# Shaping a minibinder against a Streptomyces SET domain-containing protein

An aspartate ends the target sequence, offering a negative charge and several hydrogen-bond partners at the tip of a loop. The target is a SET domain-containing protein from Streptomyces, and the binder is a helical protein of 67 residues. All structures here are modelled, and every effect comes from comparing predicted interfaces, with nothing measured.

Target sequence: MRHESHVQETSFHAGGKGYNALRALKVGEVVSPLTGRIRVGAPTVYSVQVSRDEHLDPENLHFLNHSCVPNTFLDTEASHVIAIRPIAEGEPLSFFYPSTEWEMGNPFPCACGATACLGTITGASALPAVVLEGYALNAHIRELLAERDATGALVRD

Starting binder: QSFVEEFLRFLEFLKSQDELAKIVGRHFKGKIEEGLLTDEEIRRRYEKIKEYYPKAFKKFQEFIKSQ

Co-folded model of the target and the binder:
Amino acid sequence: MRHESHVQETSFHAGGKGYNALRALKVGEVVSPLTGRIRVGAPTVYSVQVSRDEHLDPENLHFLNHSCVPNTFLDTEASHVIAIRPIAEGEPLSFFYPSTEWEMGNPFPCACGATACLGTITGASALPAVVLEGYALNAHIRELLAERDATGALVRD
Amino acid sequence: QSFVEEFLRFLEFLKSQDELAKIVGRHFKGKIEEGLLTDEEIRRRYEKIKEYYPKAFKKFQEFIKSQ
């Protein structure tokens, strides 16, 4: 099924880019399809991890930003972005990058501004399970997390 | 709410334990302060974090007793 895109690209005065909602969106609405080519290999700046071994090199949504308190979920199986909170017209759009990325190719200090901010965004592999349980995650991330946690690794004392 | 206040104190205590515990403490304190969790979600999170940090929780209980 083809979905309309409800995003408008914006530029910030500091040179960064992003997307805003073109109209109000209800929880569960498709914000935009995500299209691109699937490949095996390492992550790049714009790629989206879609399985344990595969990444999508996107044709759209290059500037969809990270937030530690996101208003969308990027569903890699459905290849679309959906609203997970009510979104106002013009509202900046974001998703949680560790919900697709196990290990990021380009970790960065987060600028989302939330008090709940995680600091540096490195991918799901570096985050405690108790943190990740609060987020919607793609299937490949849930599988990798279960494998990691079965070993008794990371953030238990 | 006393369980919320106790949890906030435990989250603050976690920030002094190690770098990963600091991330957990800051993150959940922030979610509570931003109103992102219901009381029921706060209660559930408190129980789970106690399970993840049982040694830190025991130290926390000893710390508050010594106040």

The binder's second helix lies along the target's T115 to G119 loop and a helical patch around V130. Its third and fourth helices approach the target's E133 and the tail ending in D157. Below, residue numbers above 67 belong to the target and the rest to the binder. Each step alters the parent, the best design so far.

## The target's tail and the V130 patch

The first step is E51K, in the third helix, and the variant ties with the parent on predicted affinity. Both side chains only graze the target's R156, so reversing the charge probably matters little. The parent stays.

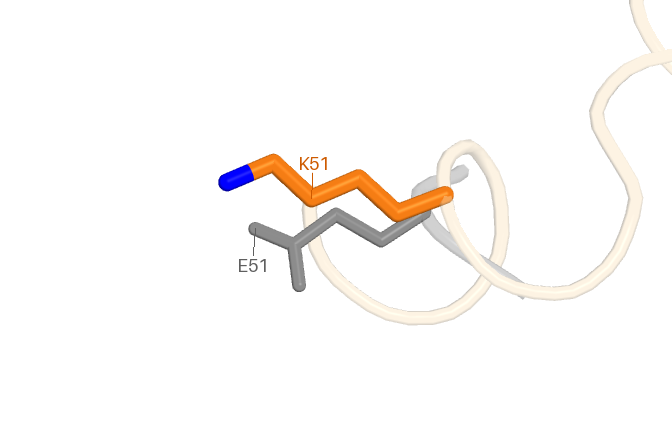
Close-up of E51K, with the old side chain gray and the new one orange; target residues are blue in close-ups, but none is near enough to draw here. Throughout, dashed lines are the polar contacts of just the one model drawn; the description keeps to bonds found in a majority of the models.

With L20S and I49V together, predicted affinity stays about the same. The smaller side chains give up packing on the target's L154 and V130, respectively, and several contacts with D157 disappear. A new hydrogen bond from Y52 to the A129 backbone may compensate. Neither change is kept.

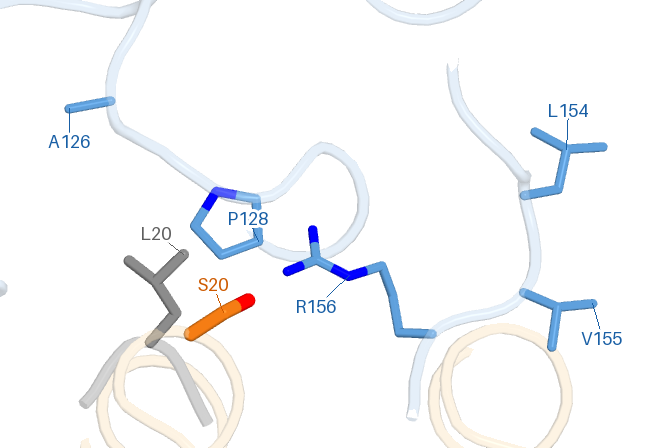
L20S near the target's P128, L154 and R156.

## The loop around T115

For E34R, in the second helix, binding probably deteriorates sharply. The glutamate hydrogen-bonds to both the side chain and backbone of the target's T115, whereas arginine merely rests against it. This spot seems to want an acceptor such as a carboxylate, so E34 stays.

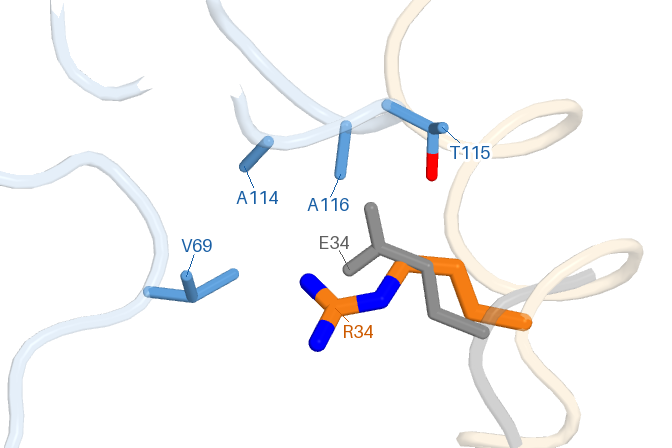
E34R beside the target's T115 and A116.

With R26W, the interface is predicted to bind worse. The arginine skims the target loop, while tryptophan hydrogen-bonds to the backbone of C117. The contacts do not explain the loss, and the change is dropped.

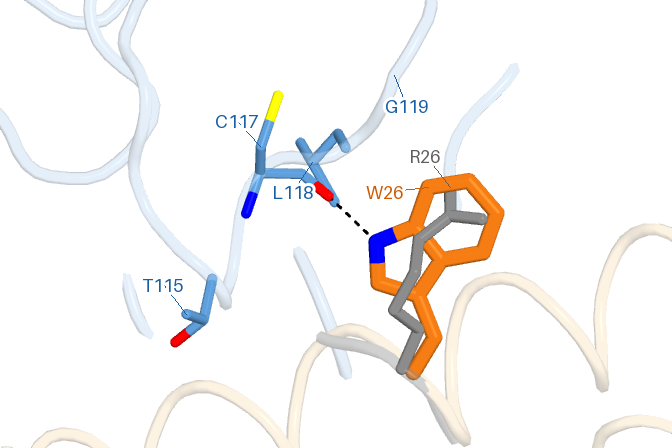
R26W alongside the target's C117, L118 and G119.

Applied to the parent, R26K with Y52K is roughly binding-neutral in the model. K26 makes the same C117 bond as tryptophan did, hinting that the ring's bulk was the trouble. In the third helix, K52 keeps tyrosine's packing on V130 but loses R156. The parent is retained.

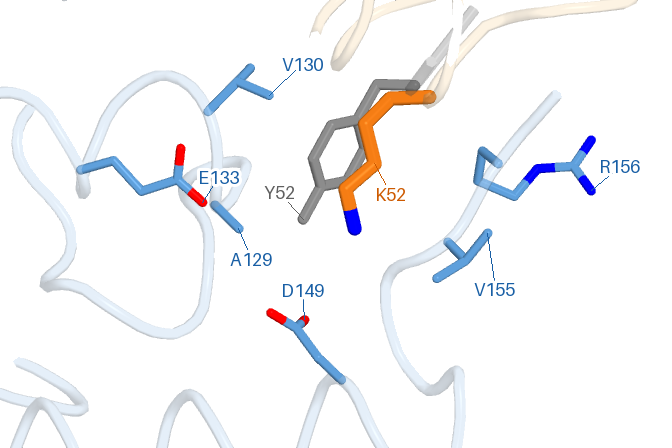
Y52K near the target's V130, E133 and R156.

## The middle of the interface and its borders

Against the parent, H27Y with F28L loses heavily on predicted affinity. In the second helix, H27 hydrogen-bonds to the target's A116 backbone and nestles against L118, V131 and Y135, while F28 covers V130 and V131. The variant cannot be placed reliably, so its contacts are unknown and neither change can be singled out. Both are discarded.

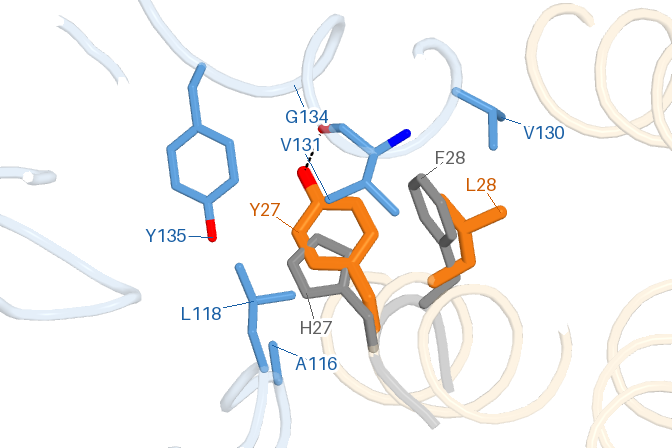
H27Y and F28L with the target's A116, L118, V130, V131 and Y135.

Predicted affinity goes down for Y52M with Y53E. M52 lies on the target's A129 and V130, and E53, in the following loop, trades D157 for L154. K55 and A56 lose their backbone bonds to D157. Repulsion between E53 and that aspartate could contribute, but the changes are not separated, and both tyrosines stay.

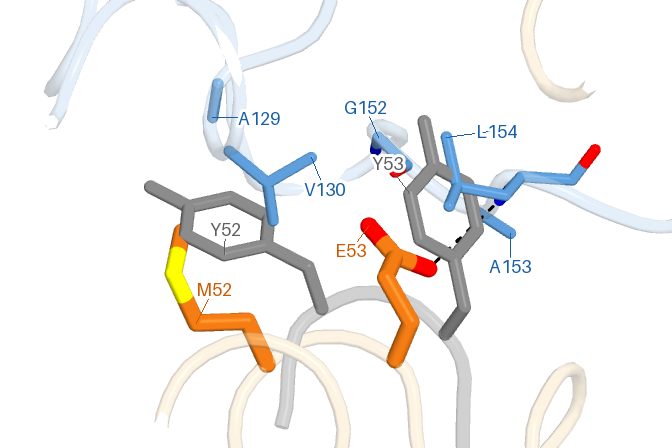
Y52M and Y53E near the target's A129, V130 and L154, with the old binder laid onto the new pose.

For E34D with E51S, binding probably improves. The shorter D34 still hydrogen-bonds to the target's T115, though no longer to its backbone. S51 gives up the faint contact with R156, and L20 gains packing on P128. The source of the gain is unclear, but a carboxylate at 34 remains in place. This pair becomes the parent.

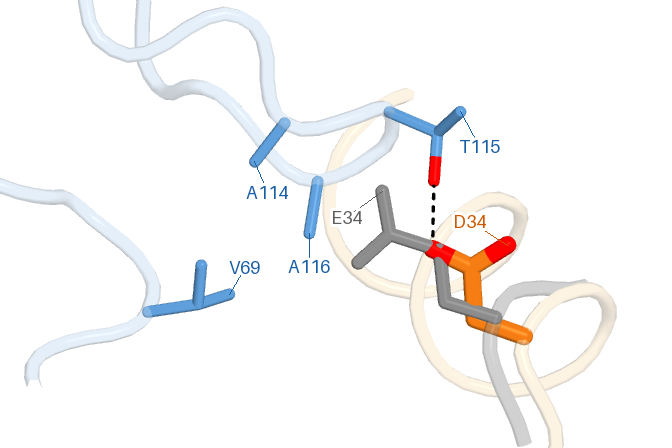
E34D beside the target's T115 and A116.

## The second helix's face

With G30S, the interface is expected to bind far worse. The glycine's backbone hydrogen-bonds to the target's T115, and the serine variant has no dependable pose. Glycine lets chains approach closely, so even a small side chain may crowd the loop. G30 stays.

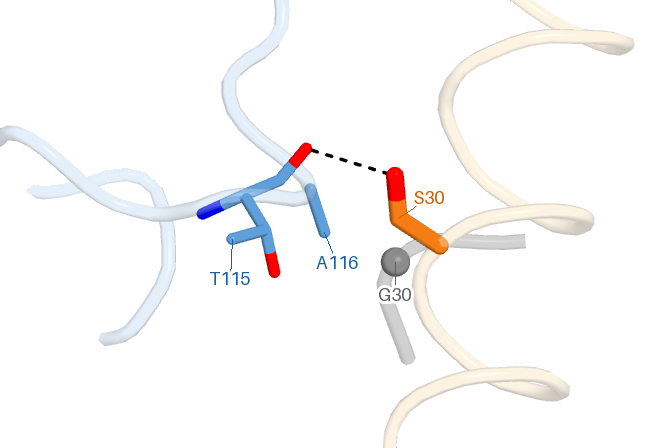
G30S facing the target's T115 and A116.

The combination of F28M and K31H strongly disfavors predicted binding. Methionine reaches the target's V130 but loses V131, while histidine settles on A116, which lysine only brushed. Losing the broad ring over both valines is a plausible cause, though H31 may share the blame. Neither is kept.

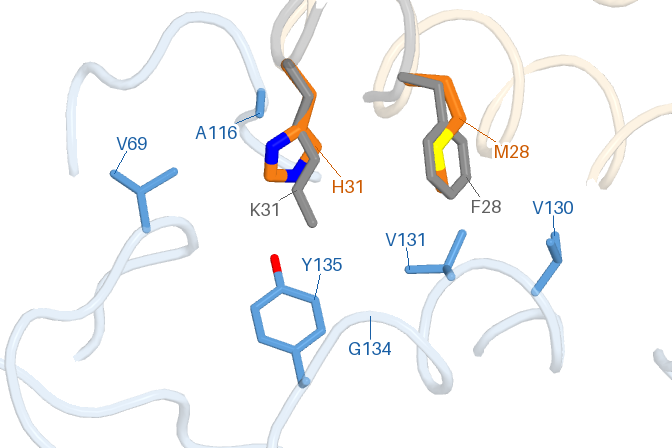
F28M and K31H with the target's A116, V130 and V131.

The I23W variant loses to the parent by a wide margin on predicted affinity. Isoleucine makes only glancing contact with the target's L118, and with tryptophan the model finds no convincing arrangement. A light contact need not mean room for a large ring. I23 stays.

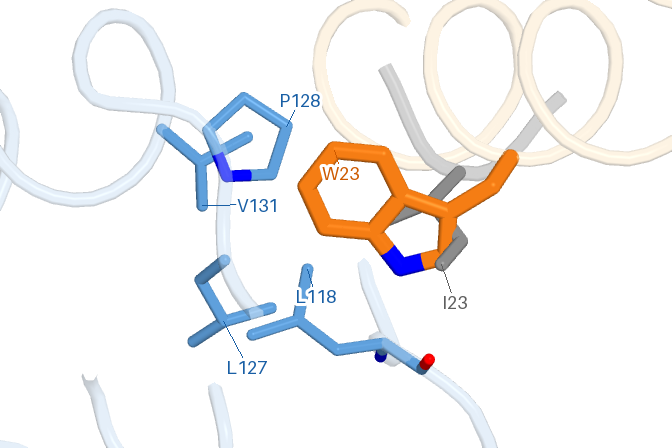
I23W near the target's L118, P128 and V131, with the variant laid onto the earlier design's pose.

## Around E133 and the edges of the site

Predicted affinity is about level for R45A with K48E, both in the third helix. Two salt bridges to the target's E133 vanish, and E48 brings a like charge close to it. A new hydrogen bond from Y52 to E133 may offset this, or the bridges may be worth little, as is common for ion pairs in water. The parent stands.

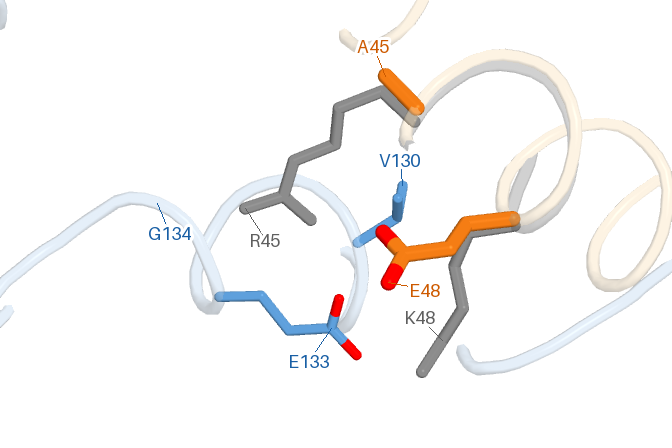
K48E and R45A near the target's E133.

For K31L with A56S, binding probably improves. Leucine packs on the target's A116, giving its methyl group a nonpolar partner. In the fourth helix, serine keeps alanine's backbone bond to D157 and adds another through its hydroxyl. Either could account for the gain, which comes despite the loss of the bond between G30 and T115. Both are carried forward.

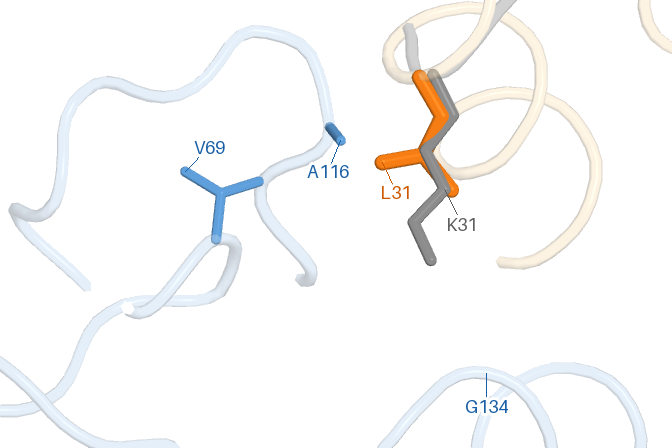
K31L with the target's V69, A116 and G134.

With V24A and R45Y, the modelled interface binds much as before. In the second helix, alanine surrenders valine's packing on the target's P128 and V130. Y45, like the arginine in this parent, sits at the fringe of E133 and G134, while I23 gains P128 and Y52 bonds to E133. The pair is not adopted.

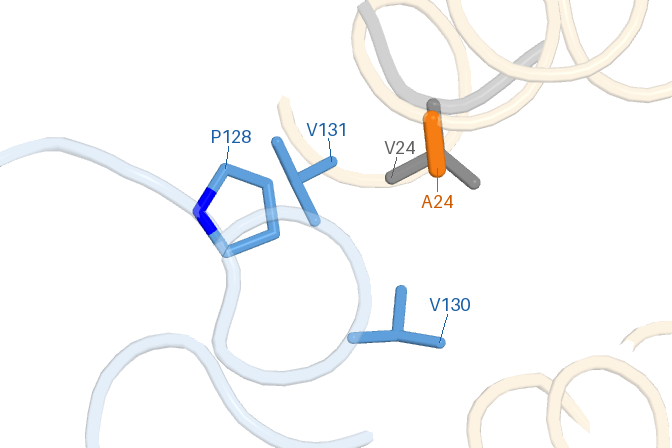
V24A facing the target's P128, V130 and V131.

Applied to the parent, Y52F is predicted to be about binding-neutral. Phenylalanine keeps V130, exchanges P128 and R156 for A129 and E133, and forms a backbone bond with D157. The hydroxyl appears dispensable in this parent, but Y52 stays.

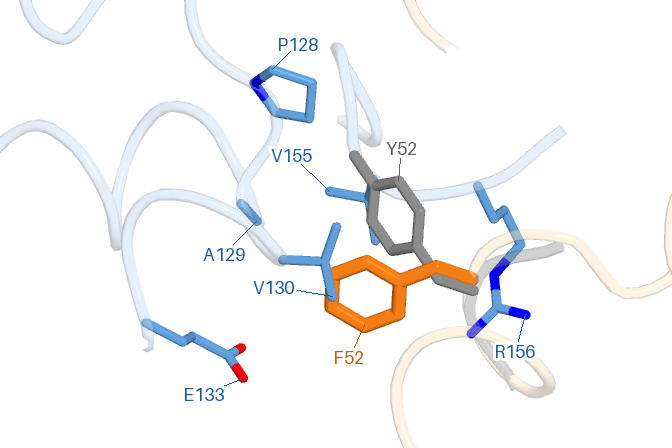
Y52F among the target's A129, V130, E133 and R156.

R45Y alone beats the parent on predicted affinity. The tyrosine only brushes the target's V130, E133 and G134, so the benefit may be indirect: I23 now packs on P128, and Y52 leaves P128 to pack against E133 and hydrogen-bond to it. Since the same change only tied alongside V24A, losing that valine probably cancels the gain. R45Y joins the parent.

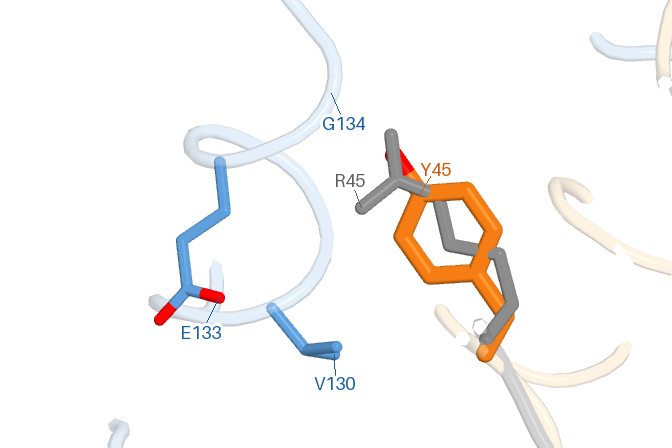
R45Y near the target's V130, E133 and G134.

## The valine pair and the end of the tail

Predicted affinity falls steeply for R26V with F28R. V26 skims less of the target loop. R28 hydrogen-bonds to the backbone of V130 and V131 instead of covering their side chains, and H27 loses its bond to A116. A charge probably suits this greasy patch poorly, though R26V is not tested alone. Both are dropped.

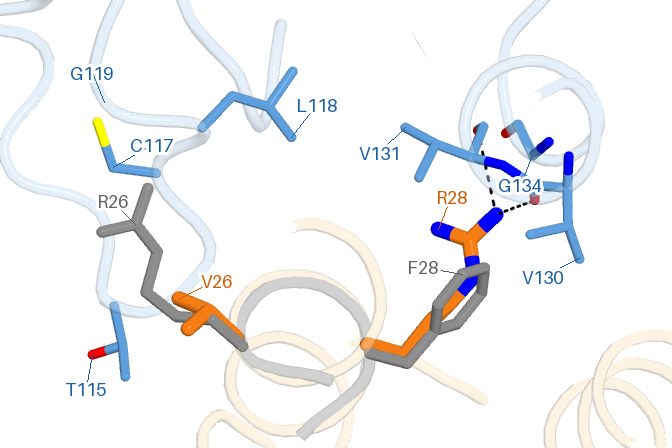
F28R and R26V with the target's T115, C117, V130 and V131.

For P54V with K55M, in the fourth helix, binding probably persists about unchanged. V54 gains a backbone bond to the target's D157, while M55 keeps lysine's bond and packing there, and Y52 loses its packing on E133. The tail seems not to need a positive charge at 55. The parent stays.

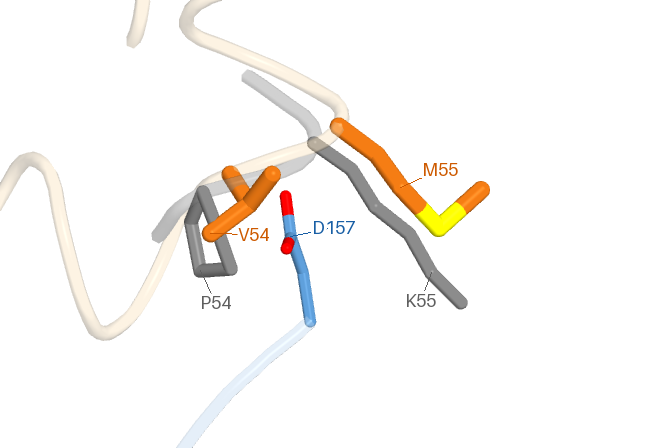
K55M and P54V beside the target's D157.

## What this target wants

The best design carries K31L, E34D, R45Y, E51S and A56S. Its interface is confidently modelled and predicted to bind far better than the starting one.

Final binder: QSFVEEFLRFLEFLKSQDELAKIVGRHFKGLIEDGLLTDEEIRRYYEKIKSYYPKSFKKFQEFIKSQ

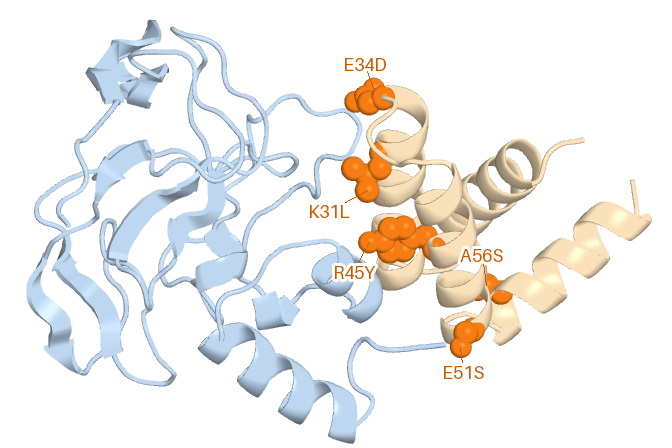
The final complex, with the target pale blue, the binder pale orange and side chains that differ from the start as orange spheres.

The predictions favor a second helix that fits closely against the target. That means keeping H27 between the A116 backbone and L118, V131 and Y135, an aromatic F28 over V130 and V131, and V24 against P128 and V130. Every variant replacing F28 fares much worse, though each has a second change. Beside the target loop, they favor glycine at 30 and a carboxylate at 34 for T115.

Elsewhere, they favor tyrosine at 45 and, as a pair, leucine at 31 for A116 and serine at 56 for D157. Position 52 packs on V130 with several kinds of side chain, while the charges at 48, 51 and 55 look negotiable. The choices to avoid are tryptophan at 23 or 26, serine at 30, arginine at 34 and, less certainly, a charge at 28 or an acid at 53.